User: The target is the transcriptional repressor MprA from Megamonas.

Target: MENNSRKLSDIYFDLFEIMMTYNHKLWRTAALPLPLNHFAVMYYLFEKENTFATVTELAKHLSISKQQMSPIIDKLVKKEFIKKTCLSKDRRYNQISLSEKGRKFLKEHQQSQRLIFMKCTTDLSNSDTEKFDESVQIVKKMMAKIFEDKK

Starting minibinder: SSHYTFFFALYMFYAALLRGFAAAYPDNKELQKAVKKYLDATQEEPIDPDKAYKAFKKAYKLYKEIRQ

The two are predicted to dock like this:
């Protein structure tokens, strides 16, 4: 009991250390070509089945004002990553959706990031890669047990 | 199902974590400043990963010192 509690505390700190410290080399490859809020808008639109939202919905999702959202939307429209469709003369009800160019950009960016990871891990032996995979699957199972069972 | 890239998710996770730190100690001006530096860095185009990482490390270090 007491020994188990100490081990759980050590696991907590080890998980934080992995996340906060050991990703340092990968962090240099973490350049994003757009501001974080621009990506957040695009991913929100990508993740929704209907793929469109109002400015009000986007601002609420990002927890920023509509005044702060407007320049983000304008810039993304100018880049042709998103589209605005007017449902009425009131601009507040414009429908925002991810364009095909924006969707392609996100998919290519995701593939690019996977390739960076693969390059960074090229030197792992097959045996080490198998151990790494097994370890990750165990961590995933334990995380699911902790959070899914506790409703 | 999520299509987030790893680094987008990582930046968002750190933003949420640092916002939590700032909320826990609203009167600590140095922590507030360090958290703001990180959040501002993530709004640059493109994001400079070294600048964002340095800001994150500063905020995390300050948070750890407060809790001791």
């Amino acid at each position: 009991m007491e020994n188990n509690s100490r081990k759980l505390s050590d696991i907590y700190f080890d998980l934080f250390e992995i996340m906060m410290t050991y990703n340092h080399k990968l962090w240099r490859t973490a350049a994003l070509p757009l501001p974080l809020n621009h990506f957040a808008v695009m991913y929100y639109l990508f993740e929704k089945e209907n793929t469109f939202a109002t400015v009000t919905e986007l601002a609420k999702h990002l927890s920023i004002s509509k005044q702060q959202m407007s320049p983000i939307i304008d810039k993304l429209v100018k880049k042709e990553f998103i589209k605005k469709t007017c449902l009425s003369k009131d601009r507040r009800y414009n429908q925002i959706s991810l364009s095909e160019k924006g969707r392609k950009f996100l998919k290519e960016h995701q593939q690019s990031q996977r390739l960076i990871f693969m390059k960074c891990t090229t030197d792992l032996s097959n045996s080490d890669t198998e151990k790494f995979d097994e370890s990750v699957q165990i961590v995933k199972k334990m995380m699911a047990k902790i959070f899914e069972d506790k409703k | 199902s999520s299509h987030y890239t790893f680094f987008f998710a990582l930046y968002m996770f750190y933003a949420a974590l640092l916002r939590g730190f700032a909320a826990a100690y609203p009167d600590n001006k140095e922590l507030q400043k360090a958290v703001k530096k990180y959040l501002d860095a993530t709004q640059e185009e493109p994001i400079d990963p070294d600048k964002a990482y340095k800001a994150f490390k500063k905020a995390y270090k300050l948070y750890k010192e407060i809790r001791q």

All structures and binding outcomes here are predicted, not measured.

How does a design with binder edits H3N, Y4F and F13D fare?

Model: Predicted binding is weaker, so the starting design remains the parent. In the parent, binder H3 touches target F46, Y4 touches target Y43 and E47, and F13 rests on target M19. Aspartate probably suits that methionine poorly, but the edits cannot be separated.

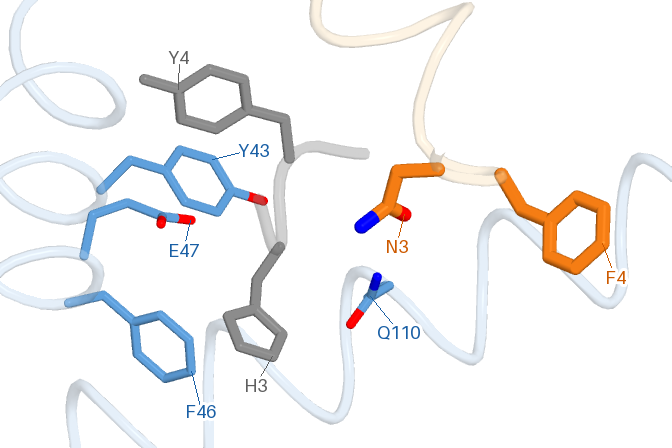
Y4F and H3N overlaid on the parent's pose near target Y43, F46 and E47, with old side chains gray, new ones orange and target residues blue. Only one of the repeated predictions is pictured each time, with dashes for its possible hydrogen bonds; some don't hold up in repeat predictions, and the text doesn't count them.

User: What about T5Q, M12W and E44L?

Model: They weaken predicted binding and leave the binder's placement uncertain. The parent's T5 fits against target H109, Q110 and Q113, M12 meets target L36, and E44 only grazes the surface. The larger glutamine and tryptophan may crowd their sites.

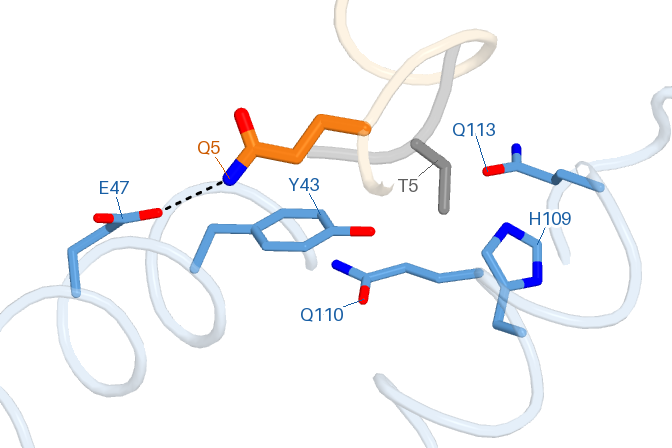
T5Q near target H109, Q110 and Q113.

User: And F8R alone, in helix 1?

Model: Predicted binding is much weaker, with no reliable docking. Binder F8 lies against target L36, F39, A40 and Y43, a largely hydrophobic patch that probably accommodates arginine's charge badly.

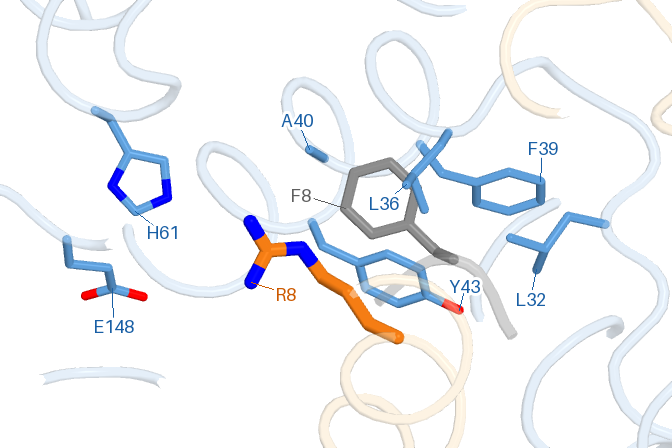
F8R beside target L36, F39, A40 and Y43.

User: What do T42F, E45I and P49Y do?

Model: This design is predicted to bind much more weakly, and its position is unresolved. Isoleucine cannot keep E45's salt bridges to target K75 and K79. The aromatic rings may also disturb the backbone hydrogen bonds from binder T42 and P49 to target L36 and W27, respectively.

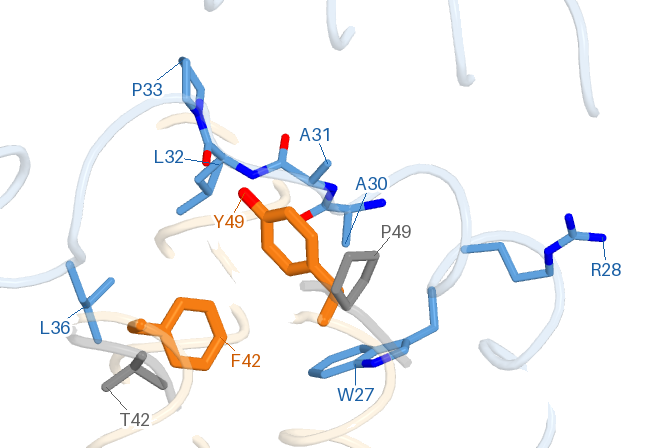
P49Y and T42F overlaid on the parent's pose near target W27 and L36.

User: How about Y11F with Y53E?

Model: Modelled binding weakens, and no clear arrangement emerges. Phenylalanine lacks the hydroxyl that lets binder Y11 bond to the backbone of target A30, while Y53E removes a ring lying against target H24 and W27. Either loss could matter.

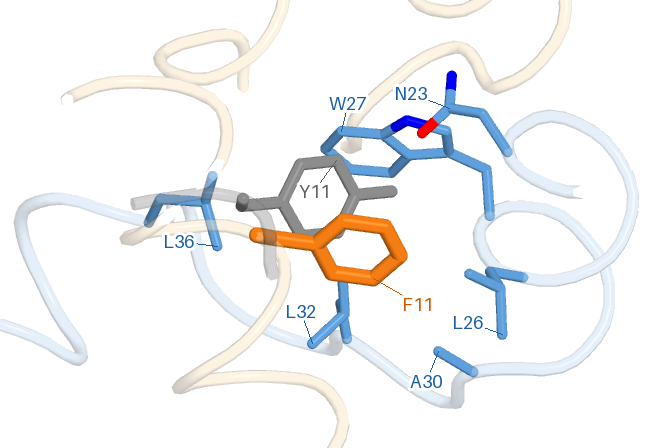
Y11F near target W27, A30 and L32.

User: And M12R with Q43E?

Model: Predicted binding is about the same, and the parent stays. Arginine touches target L36 as methionine does, presumably through its hydrocarbon stem. Binder E43 still hydrogen-bonds to target N37, now at its backbone.

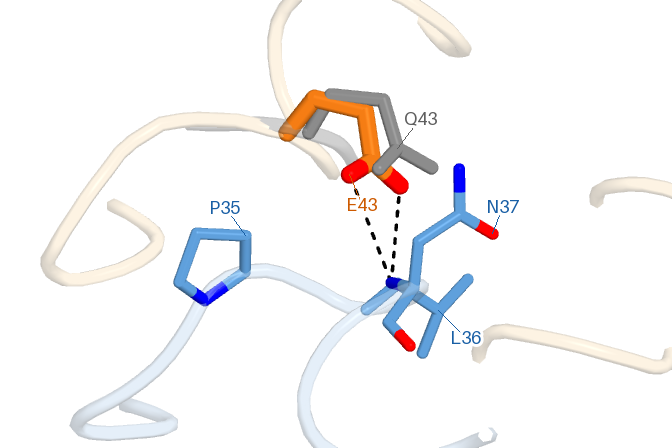
Q43E beside target N37.

User: What happens with F6Q and Y53N?

Model: Predicted binding is essentially unchanged, and neither is kept. Binder position 6 only brushes target Q113 either way. N53 gives up tyrosine's contact with target H24 but still reaches W27, suggesting that the ring is dispensable.

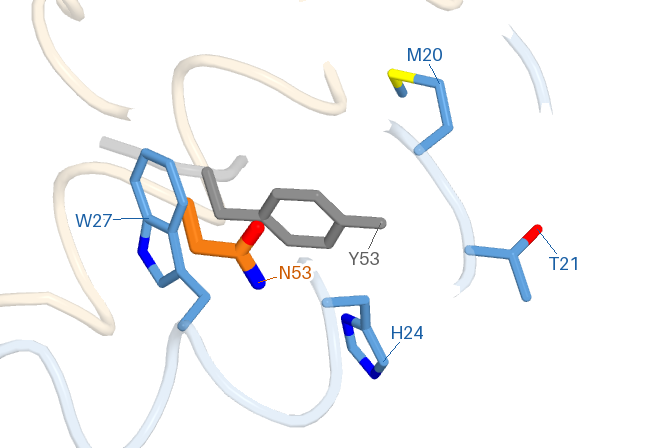
Y53N near target H24 and W27.

User: What about E45G with Y53E?

Model: Much weaker binding is predicted, without a dependable pose. Glycine removes the side chain that rests on target L34 and P35 and pairs with K75 and K79, and it may loosen the binder's loop. Y53E could contribute too.

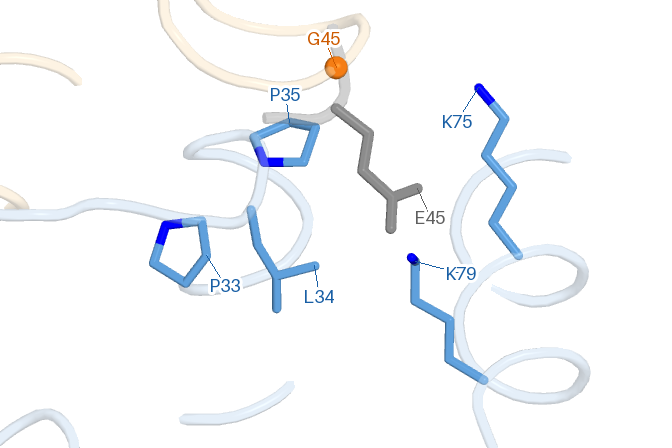
E45G near target P35, K75 and K79.

User: And T42V with P49W?

Model: The pair gives weaker predicted binding, with the new contacts uncertain. In the parent, T42 sits against target L36, and P49 against target W27 and A31. Losing threonine's hydroxyl or the compact proline at the start of helix 3 may spoil that fit.

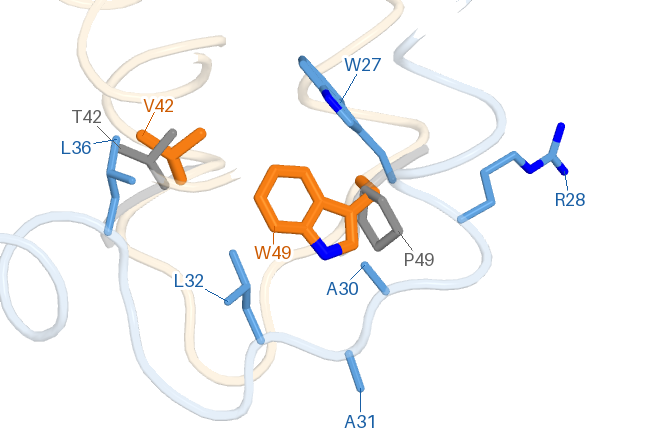
P49W and T42V near target W27, A31 and L36.

User: What does F56N do, in helix 3?

Model: Predicted binding is stronger, and this design becomes the parent. Where phenylalanine simply leans on target M20, asparagine hydrogen-bonds to that residue's backbone and touches target N23. A small polar group apparently suits this spot. Elsewhere, binder F6 and F7 gain target F117, and L10 shifts from target W27 to L26, so a wider resettling may help.

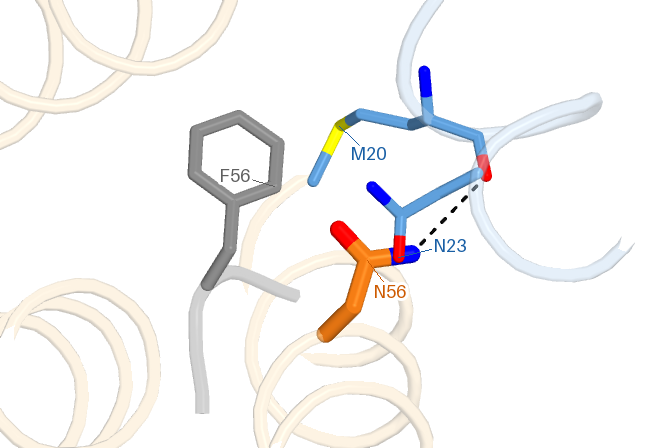
F56N beside target M20 and N23.

User: And Y38Q, in helix 2?

Model: It weakens predicted binding. Binder Y38 hydrogen-bonds to target N23 and W27 and presses against N23. Glutamine keeps only the N23 bond, suggesting that tyrosine's reach and ring both count.

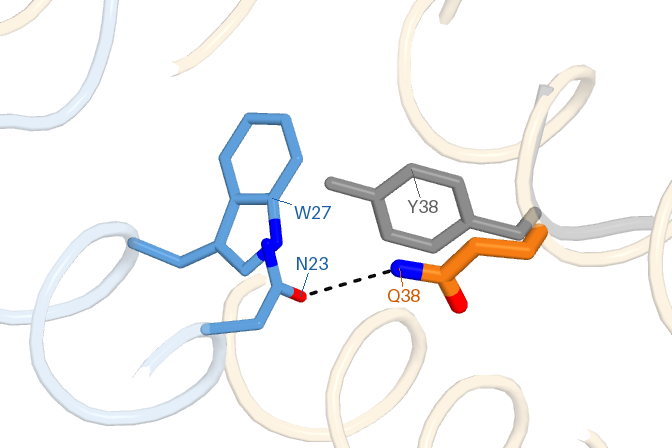
Y38Q beside target N23 and W27.

User: How do H3S and F7V fare?

Model: Binding is predicted to be weaker. Binder F7 spans target L26, T29, A30, I116 and F117, whereas valine reaches only A30 and Q113, probably underfilling the site. Serine retains H3's contact with target F46 but loses the backbone hydrogen bond to Q110.

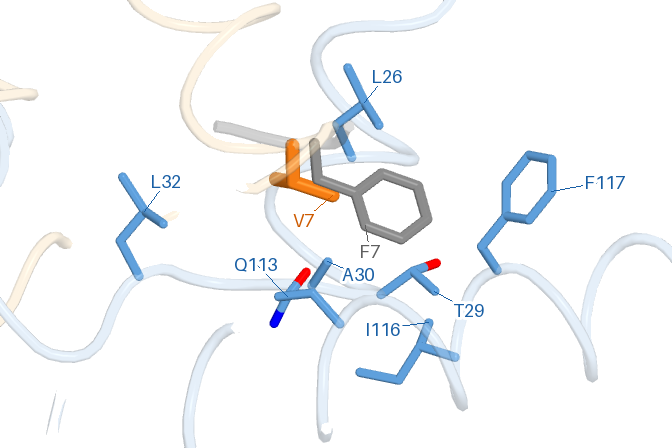
F7V among target L26, A30, Q113 and F117.

User: What about Y11F, Q43E and Y53E together?

Model: Predicted binding is much stronger, making this the parent. Binder F11 gives up hydrogen bonds to the backbone of target L26 and A30 but adds nonpolar contact with A30 and L36. E43 gains a hydrogen bond to target N37, E53 stays against target H24, and binder D50 now bonds to that histidine.

Y11F with Y53E weakens predicted binding in the starting design, so their effect seems to depend on N56, E43 or both.

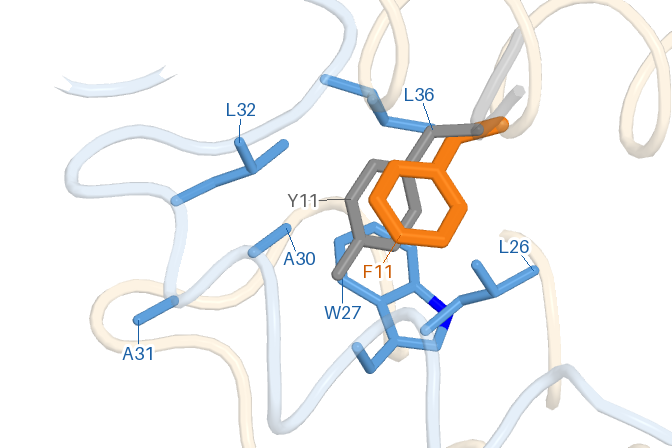
Y11F among target L26, W27, A30 and L36.

User: And F8R with R67E?

Model: The prediction is weaker binding. Binder R8 keeps target F39 and Y43 but loses L36 and A40. In helix 3, E67 still touches target F13, but the salt bridge to target E17 gives way to potentially repelling like charges.

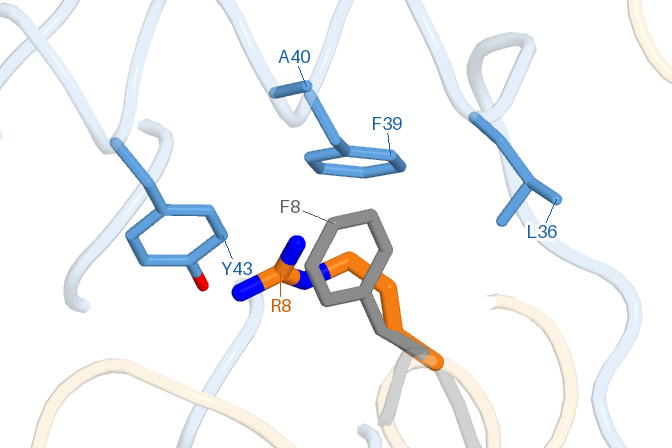
F8R near target L36, F39, A40 and Y43.

User: What do M12R, L18M and F21N do, all in helix 1?

Model: Together they weaken predicted binding. R12 keeps target L36, M18 and N21 keep target F16, and hydrogen bonds to target N37 and Y12 appear. These local contacts don't explain the result, though binder Y63 losing target E17 and M20 might.

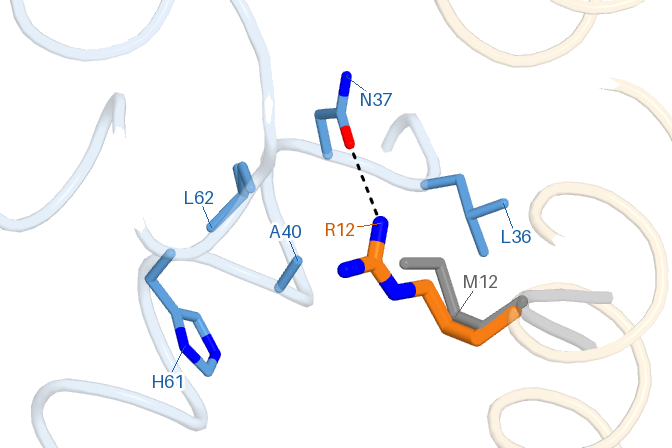
M12R near target L36 and N37.

User: How about F11Y, D27E and E43Q?

Model: Computed binding is weaker. Binder Y11 regains its bonds to the target backbone but loses packing against target A30 and L36. Q43 keeps glutamate's contacts with target N37, and binder position 27 makes no lasting contact either way. That hints at a preference for phenylalanine at 11, without isolating it.

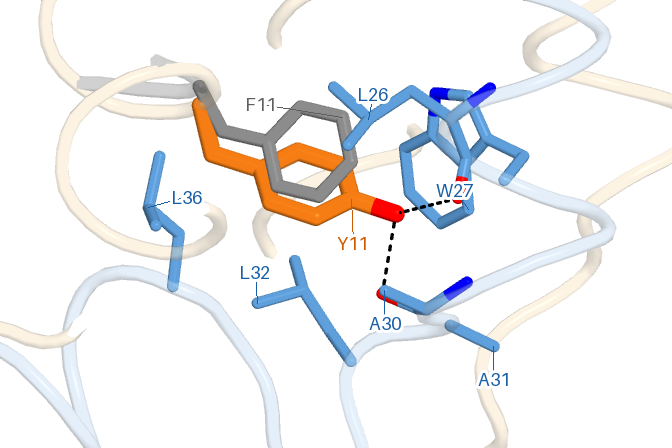
F11Y near target L26, A30 and L36.

User: And F8E with A52I?

Model: Predicted binding is stronger, and both are kept. Binder E8 retains target L36, F39 and Y43, trades A40 for L32, and hydrogen-bonds to Y43 and H109. Those polar partners may offset the cost of burying a carboxylate. In helix 3, I52 rests against target W27, which alanine hardly reaches. Either edit could drive the gain.

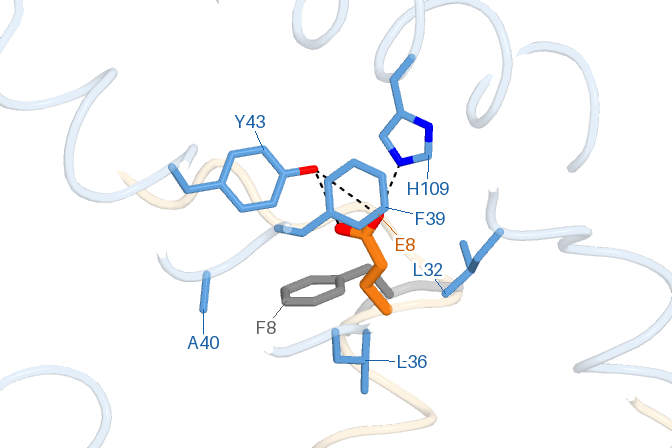
F8E among target L36, F39, Y43 and H109.

User: Which design is best overall?

Model: The one carrying F8E, Y11F, Q43E, A52I, Y53E and F56N, with much stronger predicted binding than the start and a confidently modelled interface.

Final design: SSHYTFFEALFMFYAALLRGFAAAYPDNKELQKAVKKYLDATEEEPIDPDKIEKANKKAYKLYKEIRQ

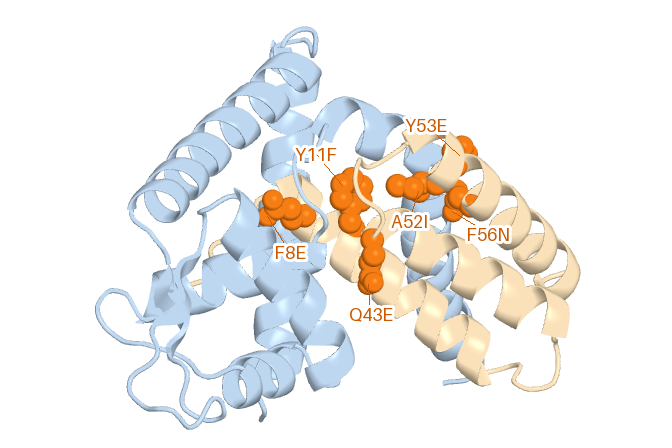
The final complex, with the target pale blue, the binder pale orange and side chains that differ from the start as orange spheres.

User: What does this target want from a binder?

Model: The predictions favor large hydrophobic side chains along binder helix 1: F7 against target L26, I116 and F117, F11 against target W27, L32 and L36, and Y14, L17, L18 and F21 around target F16. Binder I47, P49 and I52 add nonpolar cover for target W27.

They also favor polar groups with specific partners. The clearest cases are binder N56 at the backbone of target M20, and Y38 bridging target N23 and W27. Combined edits support binder E8 at target Y43 and H109, and an acidic E45 near target K79.

The predictions argue against arginine at binder position 8 and glutamine at 38. Less directly, they discourage shrinking F7, putting a charge at 13, removing the acid at 45, placing bulky rings at 49 and reversing the charge at 67. Preferences at 11 and 53 appear to depend on the rest of the binder, so an edit disfavored in one parent can merit another try in a different one.